A binder for this site on a CBS domain-containing protein from Acetobacteraceae faces a mixed surface. Methionines and branched aliphatic side chains lie along the target's helices among threonines, arginines and glutamates, so covering the nonpolar groups risks taking water away from their polar neighbours. The starting design is a 75-residue minibinder with two helices. All structures and outcomes described here come from computation, and no affinity has been measured.

Target sequence: MTATVLQVLDHKGHHVFTVREDMPVGQIADAMVRHHIGAVPVTNAAGRLIGLVSERTLVTALSAHGTNFGRLAARDIMMRDVPTATLDENIMEIGRRMTERRTRHLPVIDEGAIIGLVSIGDIVKARLEEAEHVTHELSAYIRDSDHTASGPRTNHRDAVAPADPHRARPARTPGYAR

Starting binder sequence: SDDVDWDKVLKRFWKLLKRAEALDKAIKKLKKSGNPDKGLLKFLYKQRKETNKEIKELLDFIEEEEKKEEKKLKQ

Each trial alters the best design so far, called the template, and is compared with it. Changes always refer to binder residues.

The first trial makes F13Q in the binder's first helix, where the phenylalanine lies against target G95, I120, I123 and V124. The variant comes out ahead in the prediction and becomes the template. The glutamine still touches G95 and I120, and it forms hydrogen bonds to target T99 and the backbone of G95. Binder L10 also gains contact with target T103 and I120. A slimmer, neutral polar side chain probably suits this boundary between polar and nonpolar surface better than a ring does.

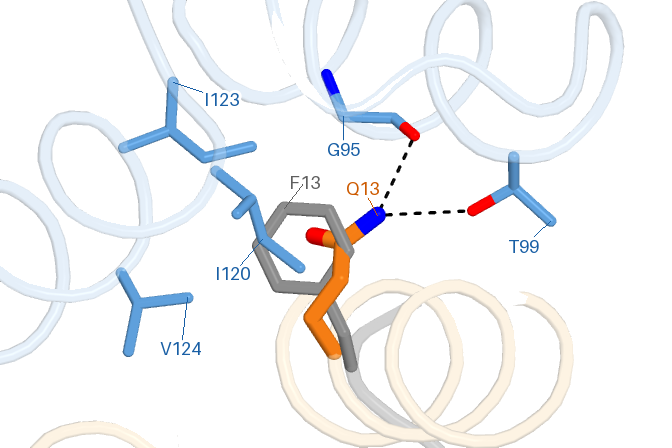
F13Q beside target G95, T99, I120, I123 and V124, with the old side chain in gray, the new one in orange and target residues in blue. Each close-up shows one of several predicted models, with close polar atoms joined by dashes; a bond that most other predictions lack is treated as absent in the text.

Trial 2 combines L17D+R19F+E21K. Binder L17 rests on target M92 and R127, E21 also touches M92, and R19 has no regular partner. The predicted effect is strongly negative. The variant cannot be placed on the target with confidence, so there are no new contacts to interpret. Putting a carboxylate where leucine covered a methionine is a plausible cause, although the other changes may contribute.

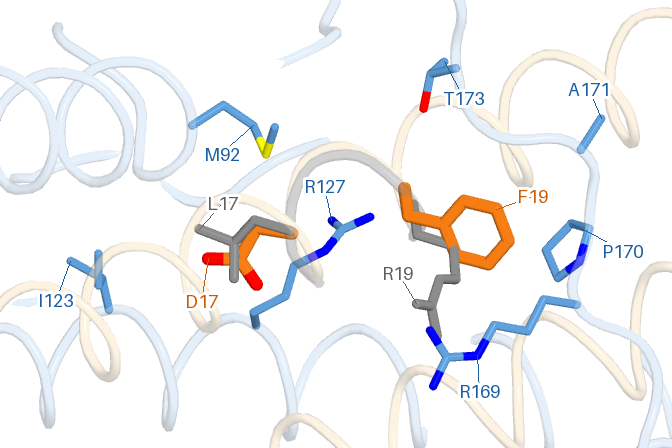
R19F and L17D, with the variant laid onto the earlier pose, shown with target residues including M92, I123 and R127.

In trial 3, K46Y replaces a lysine of the second helix that makes no lasting contact with the target. The prediction is essentially unchanged, and the template stays. Although the binder shifts, the tyrosine finds no steady partner either, which suggests that this position lies outside the working interface.

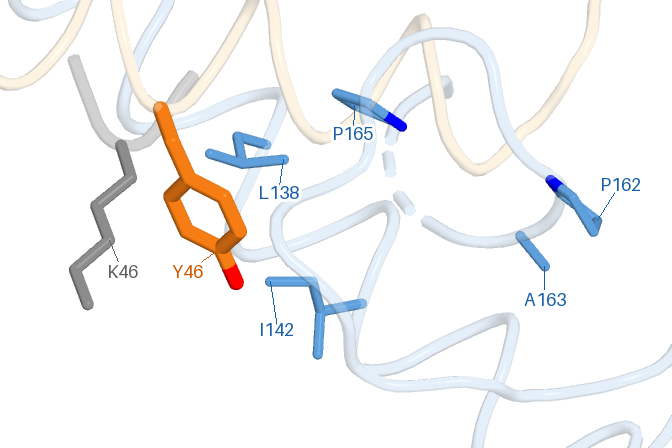
K46Y with target L138, I142, P162, A163 and P165.

Trial 4 tests L10F. The leucine sits among target M98, T99, R102, T103 and I120, with a backbone hydrogen bond to T99. The modelled interaction gets weaker, and leucine is retained. Phenylalanine keeps all these partners and also reaches target R104, but the binder moves. The likely explanation is that leucine already fills the space, so the ring can be accommodated only by disturbing the fit.

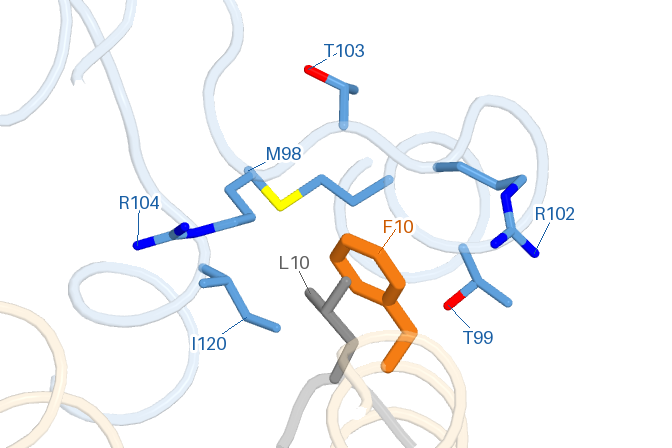
L10F among target M98, T99, R102, T103, R104 and I120.

Trial 5 introduces K11D+L17F+K42R. In the template, K11 grazes target T99, L17 meets M92 and R127, and K42 lies on I142. The predicted effect is positive, and all three changes are carried forward. In a shifted pose, F17 extends to target I123 and V124, D11 forms a salt bridge with target R102, and R42 only brushes the surface. Binder Q13 loses its hydrogen bond to target G95 but gains contact with V124. Fuller coverage of the hydrophobic patch by F17 is an attractive explanation, though this trial does not separate the changes.

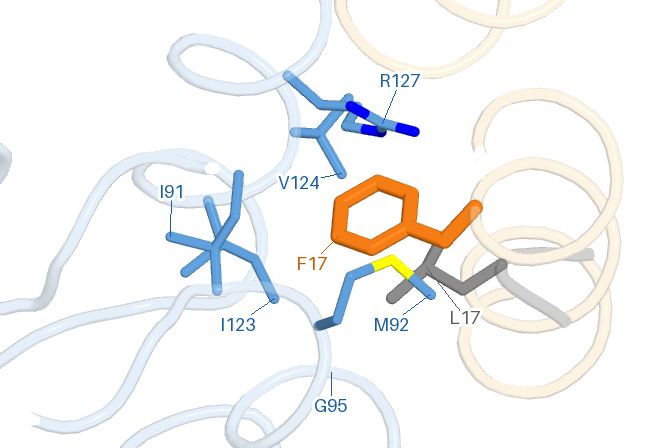
L17F with target I91, M92, G95, I123, V124 and R127.

Trial 6 makes Y45K, removing a ring that leans on target L138 and Y141. The variant is level with the template in the prediction and is not adopted. Lysine keeps the L138 contact and adds a hydrogen bond to target S139, while binder D24 loses its salt bridge to target R127. The methylene groups of lysine can apparently stand in for the ring here.

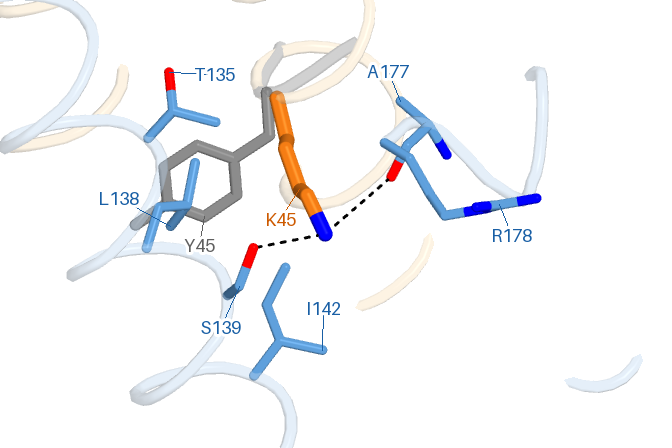
Y45K near target T135, L138, S139 and I142, with the old binder laid onto the new pose.

Trial 7 applies Y45L+R48Q+E70Q along the second helix. Y45 touches target L138 and Y141, R48 lies on V134 close to the like charge of target R127, and E70 hydrogen-bonds to target H36. The modelled interaction gets stronger, making this variant the template. The binder resettles with L45 against target L138, S139 and I142. Q48 hydrogen-bonds to target T135, and Q70 stays on H36 while bonding to the backbone of target I37. Relief of the repulsion between arginines may help, as may the new packing, but no single change can yet be credited.

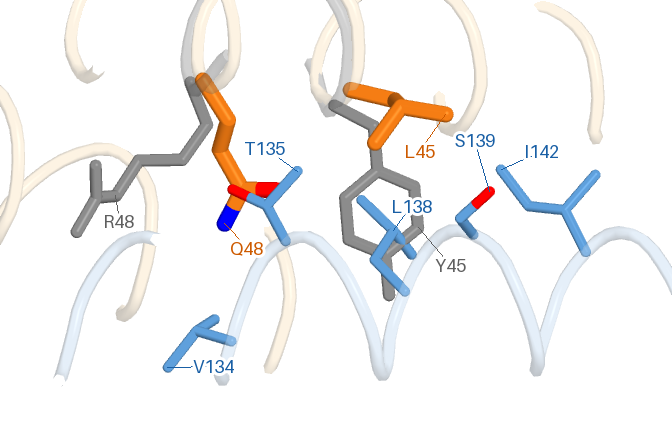
Y45L and R48Q with target V134, T135, L138, S139 and I142, the old binder being laid onto the new pose.

Trial 8 reverses one of those changes with L45Y, at the leucine touching target L138, S139 and I142. No appreciable difference is predicted, so L45 remains. Tyrosine holds the same partners and adds T135. The preceding gain therefore probably owes more to R48Q, E70Q or both than to position 45.

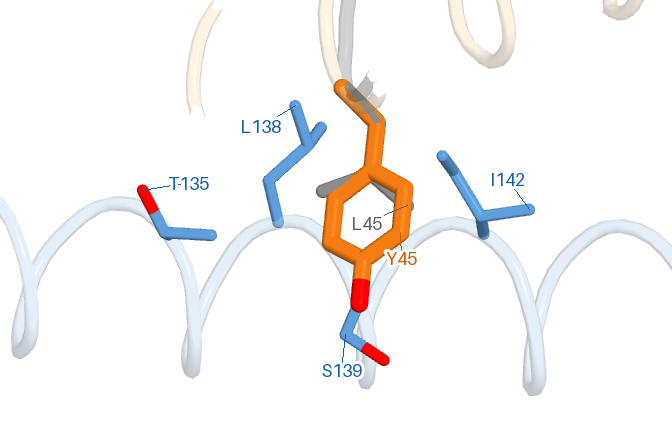
L45Y beside target T135, L138, S139 and I142.

In trial 9, the changes are D2V+Q13Y+Q48I. D2 has no steady partner, Q13 touches target G95, I120 and V124 and hydrogen-bonds to T99, and Q48 hydrogen-bonds to target T135. This combination comes out behind in the prediction. V2 remains unengaged, and I48 trades the T135 bond for contact with target V134. Y13 hydrogen-bonds to both T99 and the G95 backbone, yet binder L10 loses its packing against target T99 and T103. A ring at position 13 may crowd its neighbours, in keeping with the first trial, although a cost from Q48I cannot be excluded.

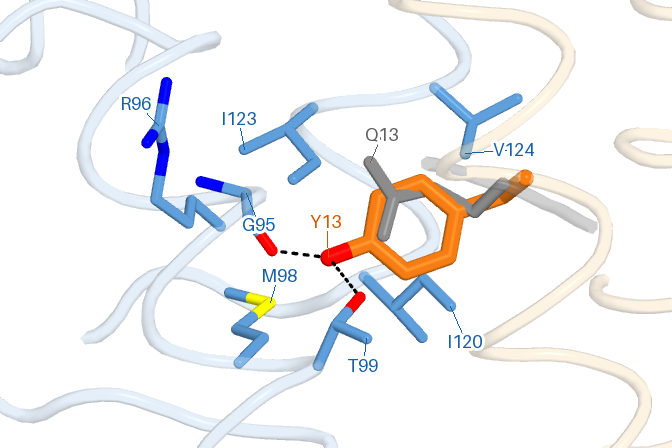
Q13Y with target residues including G95, T99, I120, I123 and V124.

Trial 10 makes L10V+D11P+L41I. L10 occupies its pocket between target M98, T99, R102, T103 and I120, D11 pairs with R102, and L41 touches target Y141 and I142. The predicted effect is negative. Valine no longer reaches R102 or T103, proline has no partner, and isoleucine adds target L138. As the binder shifts, D7 leaves R102 and Q13 loses its bond to T99. Both an underfilled pocket and proline's disruption of helical hydrogen bonding could be responsible.

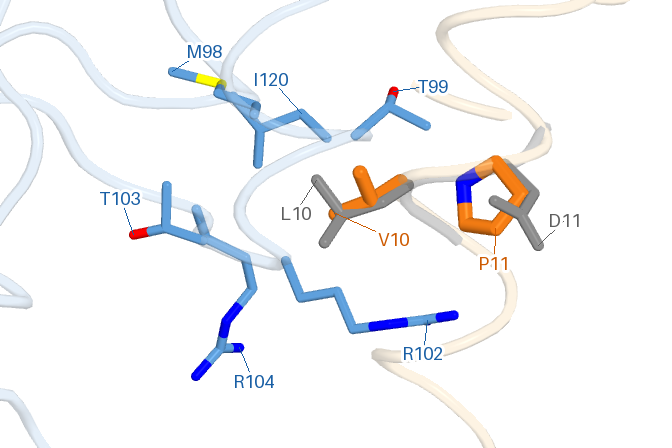
L10V and D11P with target M98, T99, R102, T103, R104 and I120.

Trial 11 tests L41Y alone, at the leucine lying on target Y141 and I142. The modelled interaction is about as strong as before, and the template is kept. Tyrosine touches the same residues, suggesting room for a larger side chain but little reward for one.

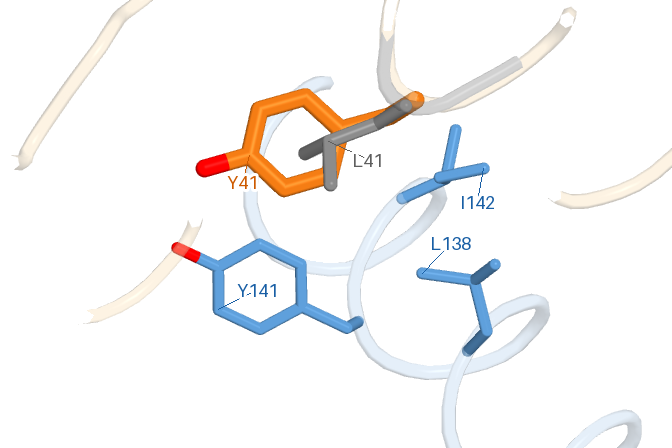
L41Y beside target L138, Y141 and I142.

Trial 12 brings together D7W+F17Y+L41D. D7 contacts target R102, including through a backbone hydrogen bond; F17 covers target M92, G95, I123, V124 and R127; and L41 meets Y141 and I142. The variant comes out far behind in the prediction. In its altered pose, W7 lies on target T99 and D41 retains only I142. Y17 hydrogen-bonds to target T2 but leaves G95, I123 and V124, and binder Q13 loses its bond to T99. The hydroxyl may draw the ring away from the hydrophobic patch, though the other changes could also account for the loss.

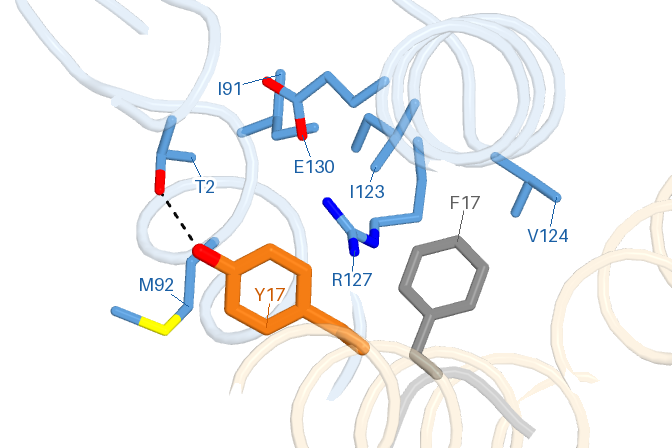
F17Y with target residues including T2, M92, I123, V124 and R127.

Trial 13 consists of A20G+D24Y+L41R. A20 skims target R127, D24 forms a salt bridge with it, and L41 rests on target Y141 and I142. The predicted effect is neutral, and none of the changes is kept. G20 still skims R127, while Y24 touches target V134 and hydrogen-bonds to the backbone of M1. R41 preserves the leucine's contacts and pairs with target D146. Either the R127 salt bridge matters little or the new interactions make up for it.

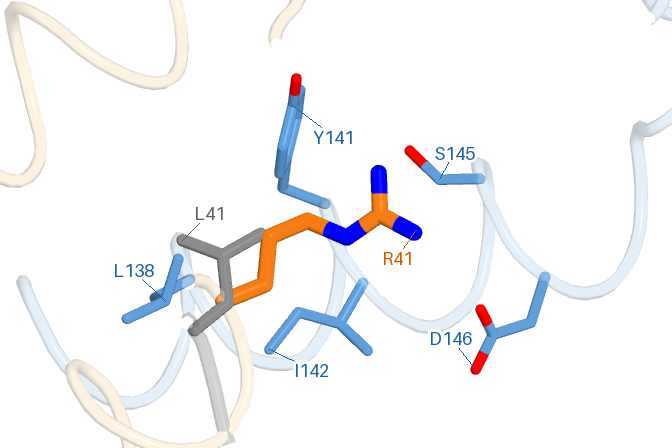
L41R with target L138, Y141, I142, S145 and D146.

In trial 14, R42I replaces an arginine lying against target I142. The prediction hardly moves, and R42 stays. Isoleucine makes the same contact, so a positive charge seems unnecessary here.

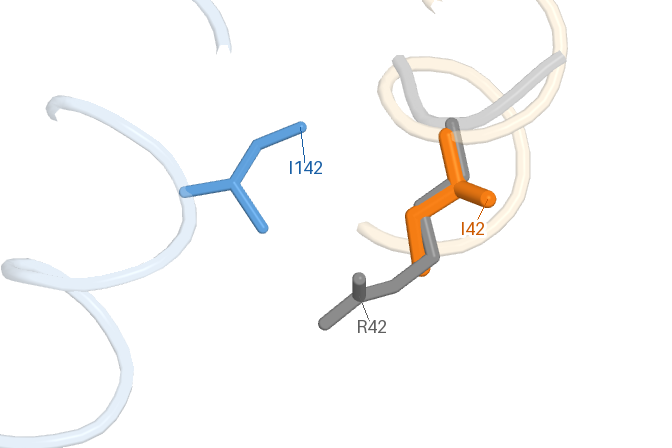
R42I beside target I142.

Trial 15 makes L10K+Q13R+K72L. L10 is enclosed by target M98, T99, R102, T103 and I120, Q13 bonds to T99 beside G95, I120 and V124, and K72 lightly touches target E55. The modelled interaction gets much weaker. K10 retains only T99 and R13 only I120, while L72 meets target V59. The binder shifts, and its D7 and D11 both lose hold of R102. The probable difficulty is placing cations on partly nonpolar surface near target arginines, although their separate costs are unknown.

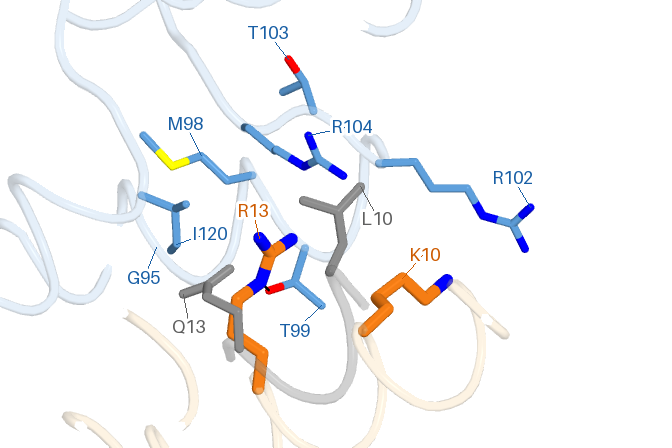
Q13R and L10K with target residues including G95, M98, T99, R102 and I120.

Trial 16 alters the middle of the second helix with I55V+L58A+L59I. Binder I55 touches target L128, binder L58 touches V124, and L59 lies on V124 and K125. Here the predicted effect is negative. V55 keeps L128 and I59 adds it, but A58 no longer reaches the target. The pose changes, and binder L10 loses packing against target T99 and T103. New salt bridges, from binder K56 to target E132 and from binder E63 to target K125, apparently do not compensate for the reduced and reshaped hydrophobic surface.

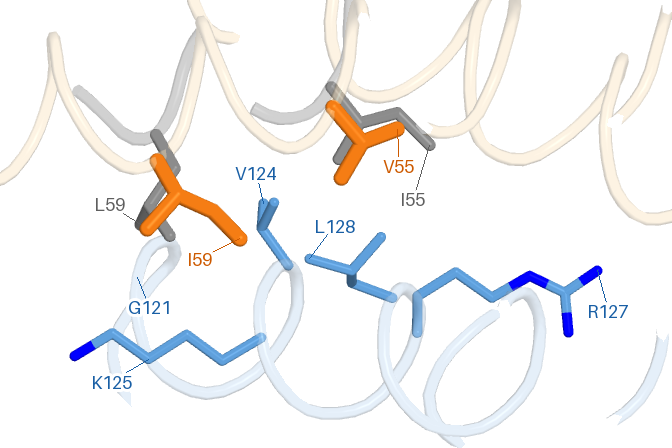
L59I and I55V with target G121, V124, K125, R127 and L128.

Trial 17 tests D11G+Q48L+Q70L. D11 pairs with target R102, Q48 hydrogen-bonds to T135, and Q70 touches H36 and bonds to the I37 backbone. The variant comes out even in the prediction, leaving the template in place. G11 only grazes target T99, L48 lies on V134 and T135, and L70 contacts H36 and E55. The polar interactions thus look replaceable, and the benefit in trial 7 may have come from removing charge more than from glutamine's hydrogen bonds.

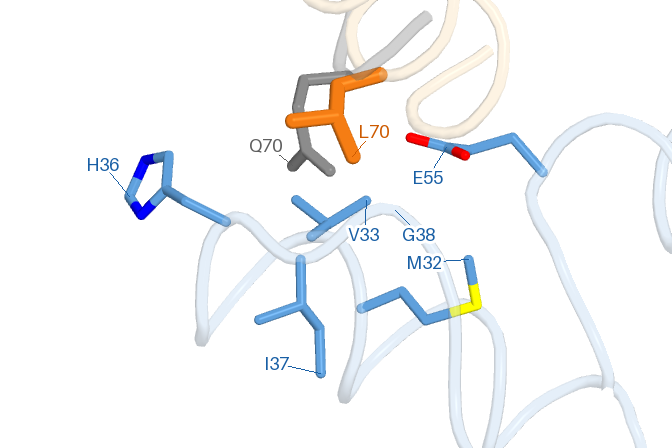
Q70L with target M32, V33, H36, I37, G38 and E55.

Trial 18 combines D11K+L45Y+K56R. D11 forms its salt bridge with target R102, L45 covers target L138, S139 and I142, and K56 touches L128. The modelled interaction stays much the same, and the changes are not retained. K11 merely brushes target T99, Y45 adds T135, and R56 keeps L128 while pairing with target E132. Unless that new pair masks a loss, the salt bridge at position 11 contributes little. This points indirectly to L17F as the useful change in trial 5.

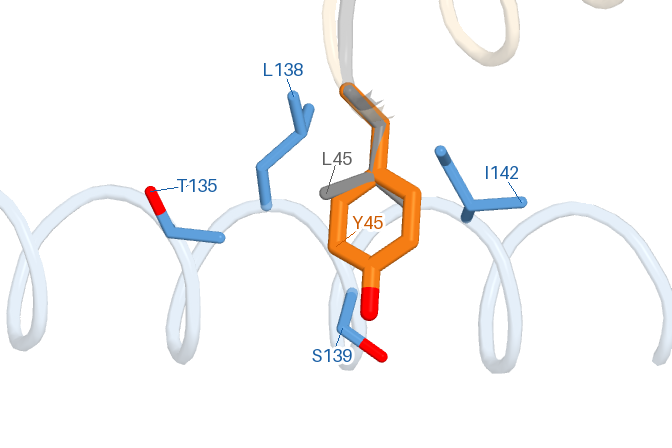
L45Y with target T135, L138, S139 and I142, the old binder being laid onto the new pose.

The best design overall is the template established in trial 7, which carries K11D+F13Q+L17F+K42R+Y45L+R48Q+E70Q. It comes out far ahead of the starting design in the prediction, and its interface is modelled with confidence.

Final binder sequence: SDDVDWDKVLDRQWKLFKRAEALDKAIKKLKKSGNPDKGLLRFLLKQQKETNKEIKELLDFIEEEEKKEQKKLKQ

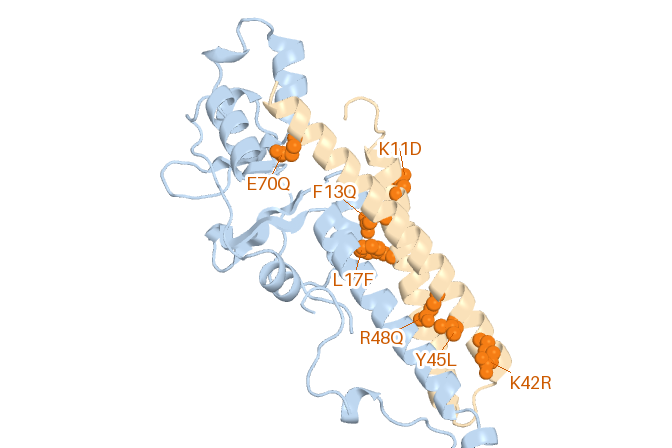
The whole final complex, with the target in pale blue, the binder in pale orange and side chains that differ from the start as orange spheres.

The predictions favor a binder whose first helix fits closely onto the target surface formed by M92, G95, M98, T99, I120, I123 and V124. The clearest preferences, each supported by a single change, are for leucine over phenylalanine at binder position 10 and for glutamine over phenylalanine at 13. Combined changes suggest that position 17 is best served by a nonpolar ring, and that full-sized aliphatic side chains should remain at 55, 58 and 59, against target V124 and L128. Binder W14 also lies in this core, but its contribution is untested.

Away from the core, the predictions are more permissive. They favor uncharged side chains at binder positions 48 and 70, taken together, and accept varied residues with some hydrocarbon surface at 41, 42 and 45. Additional salt bridges bring no evident predicted gain. The features to avoid, with the caution that most appear only in combinations, are rings or positive charges at 10 and 13, a shortened side chain at 10, a carboxylate or hydroxyl at 17, proline within the first helix, and loss of hydrophobic bulk from the middle of the second.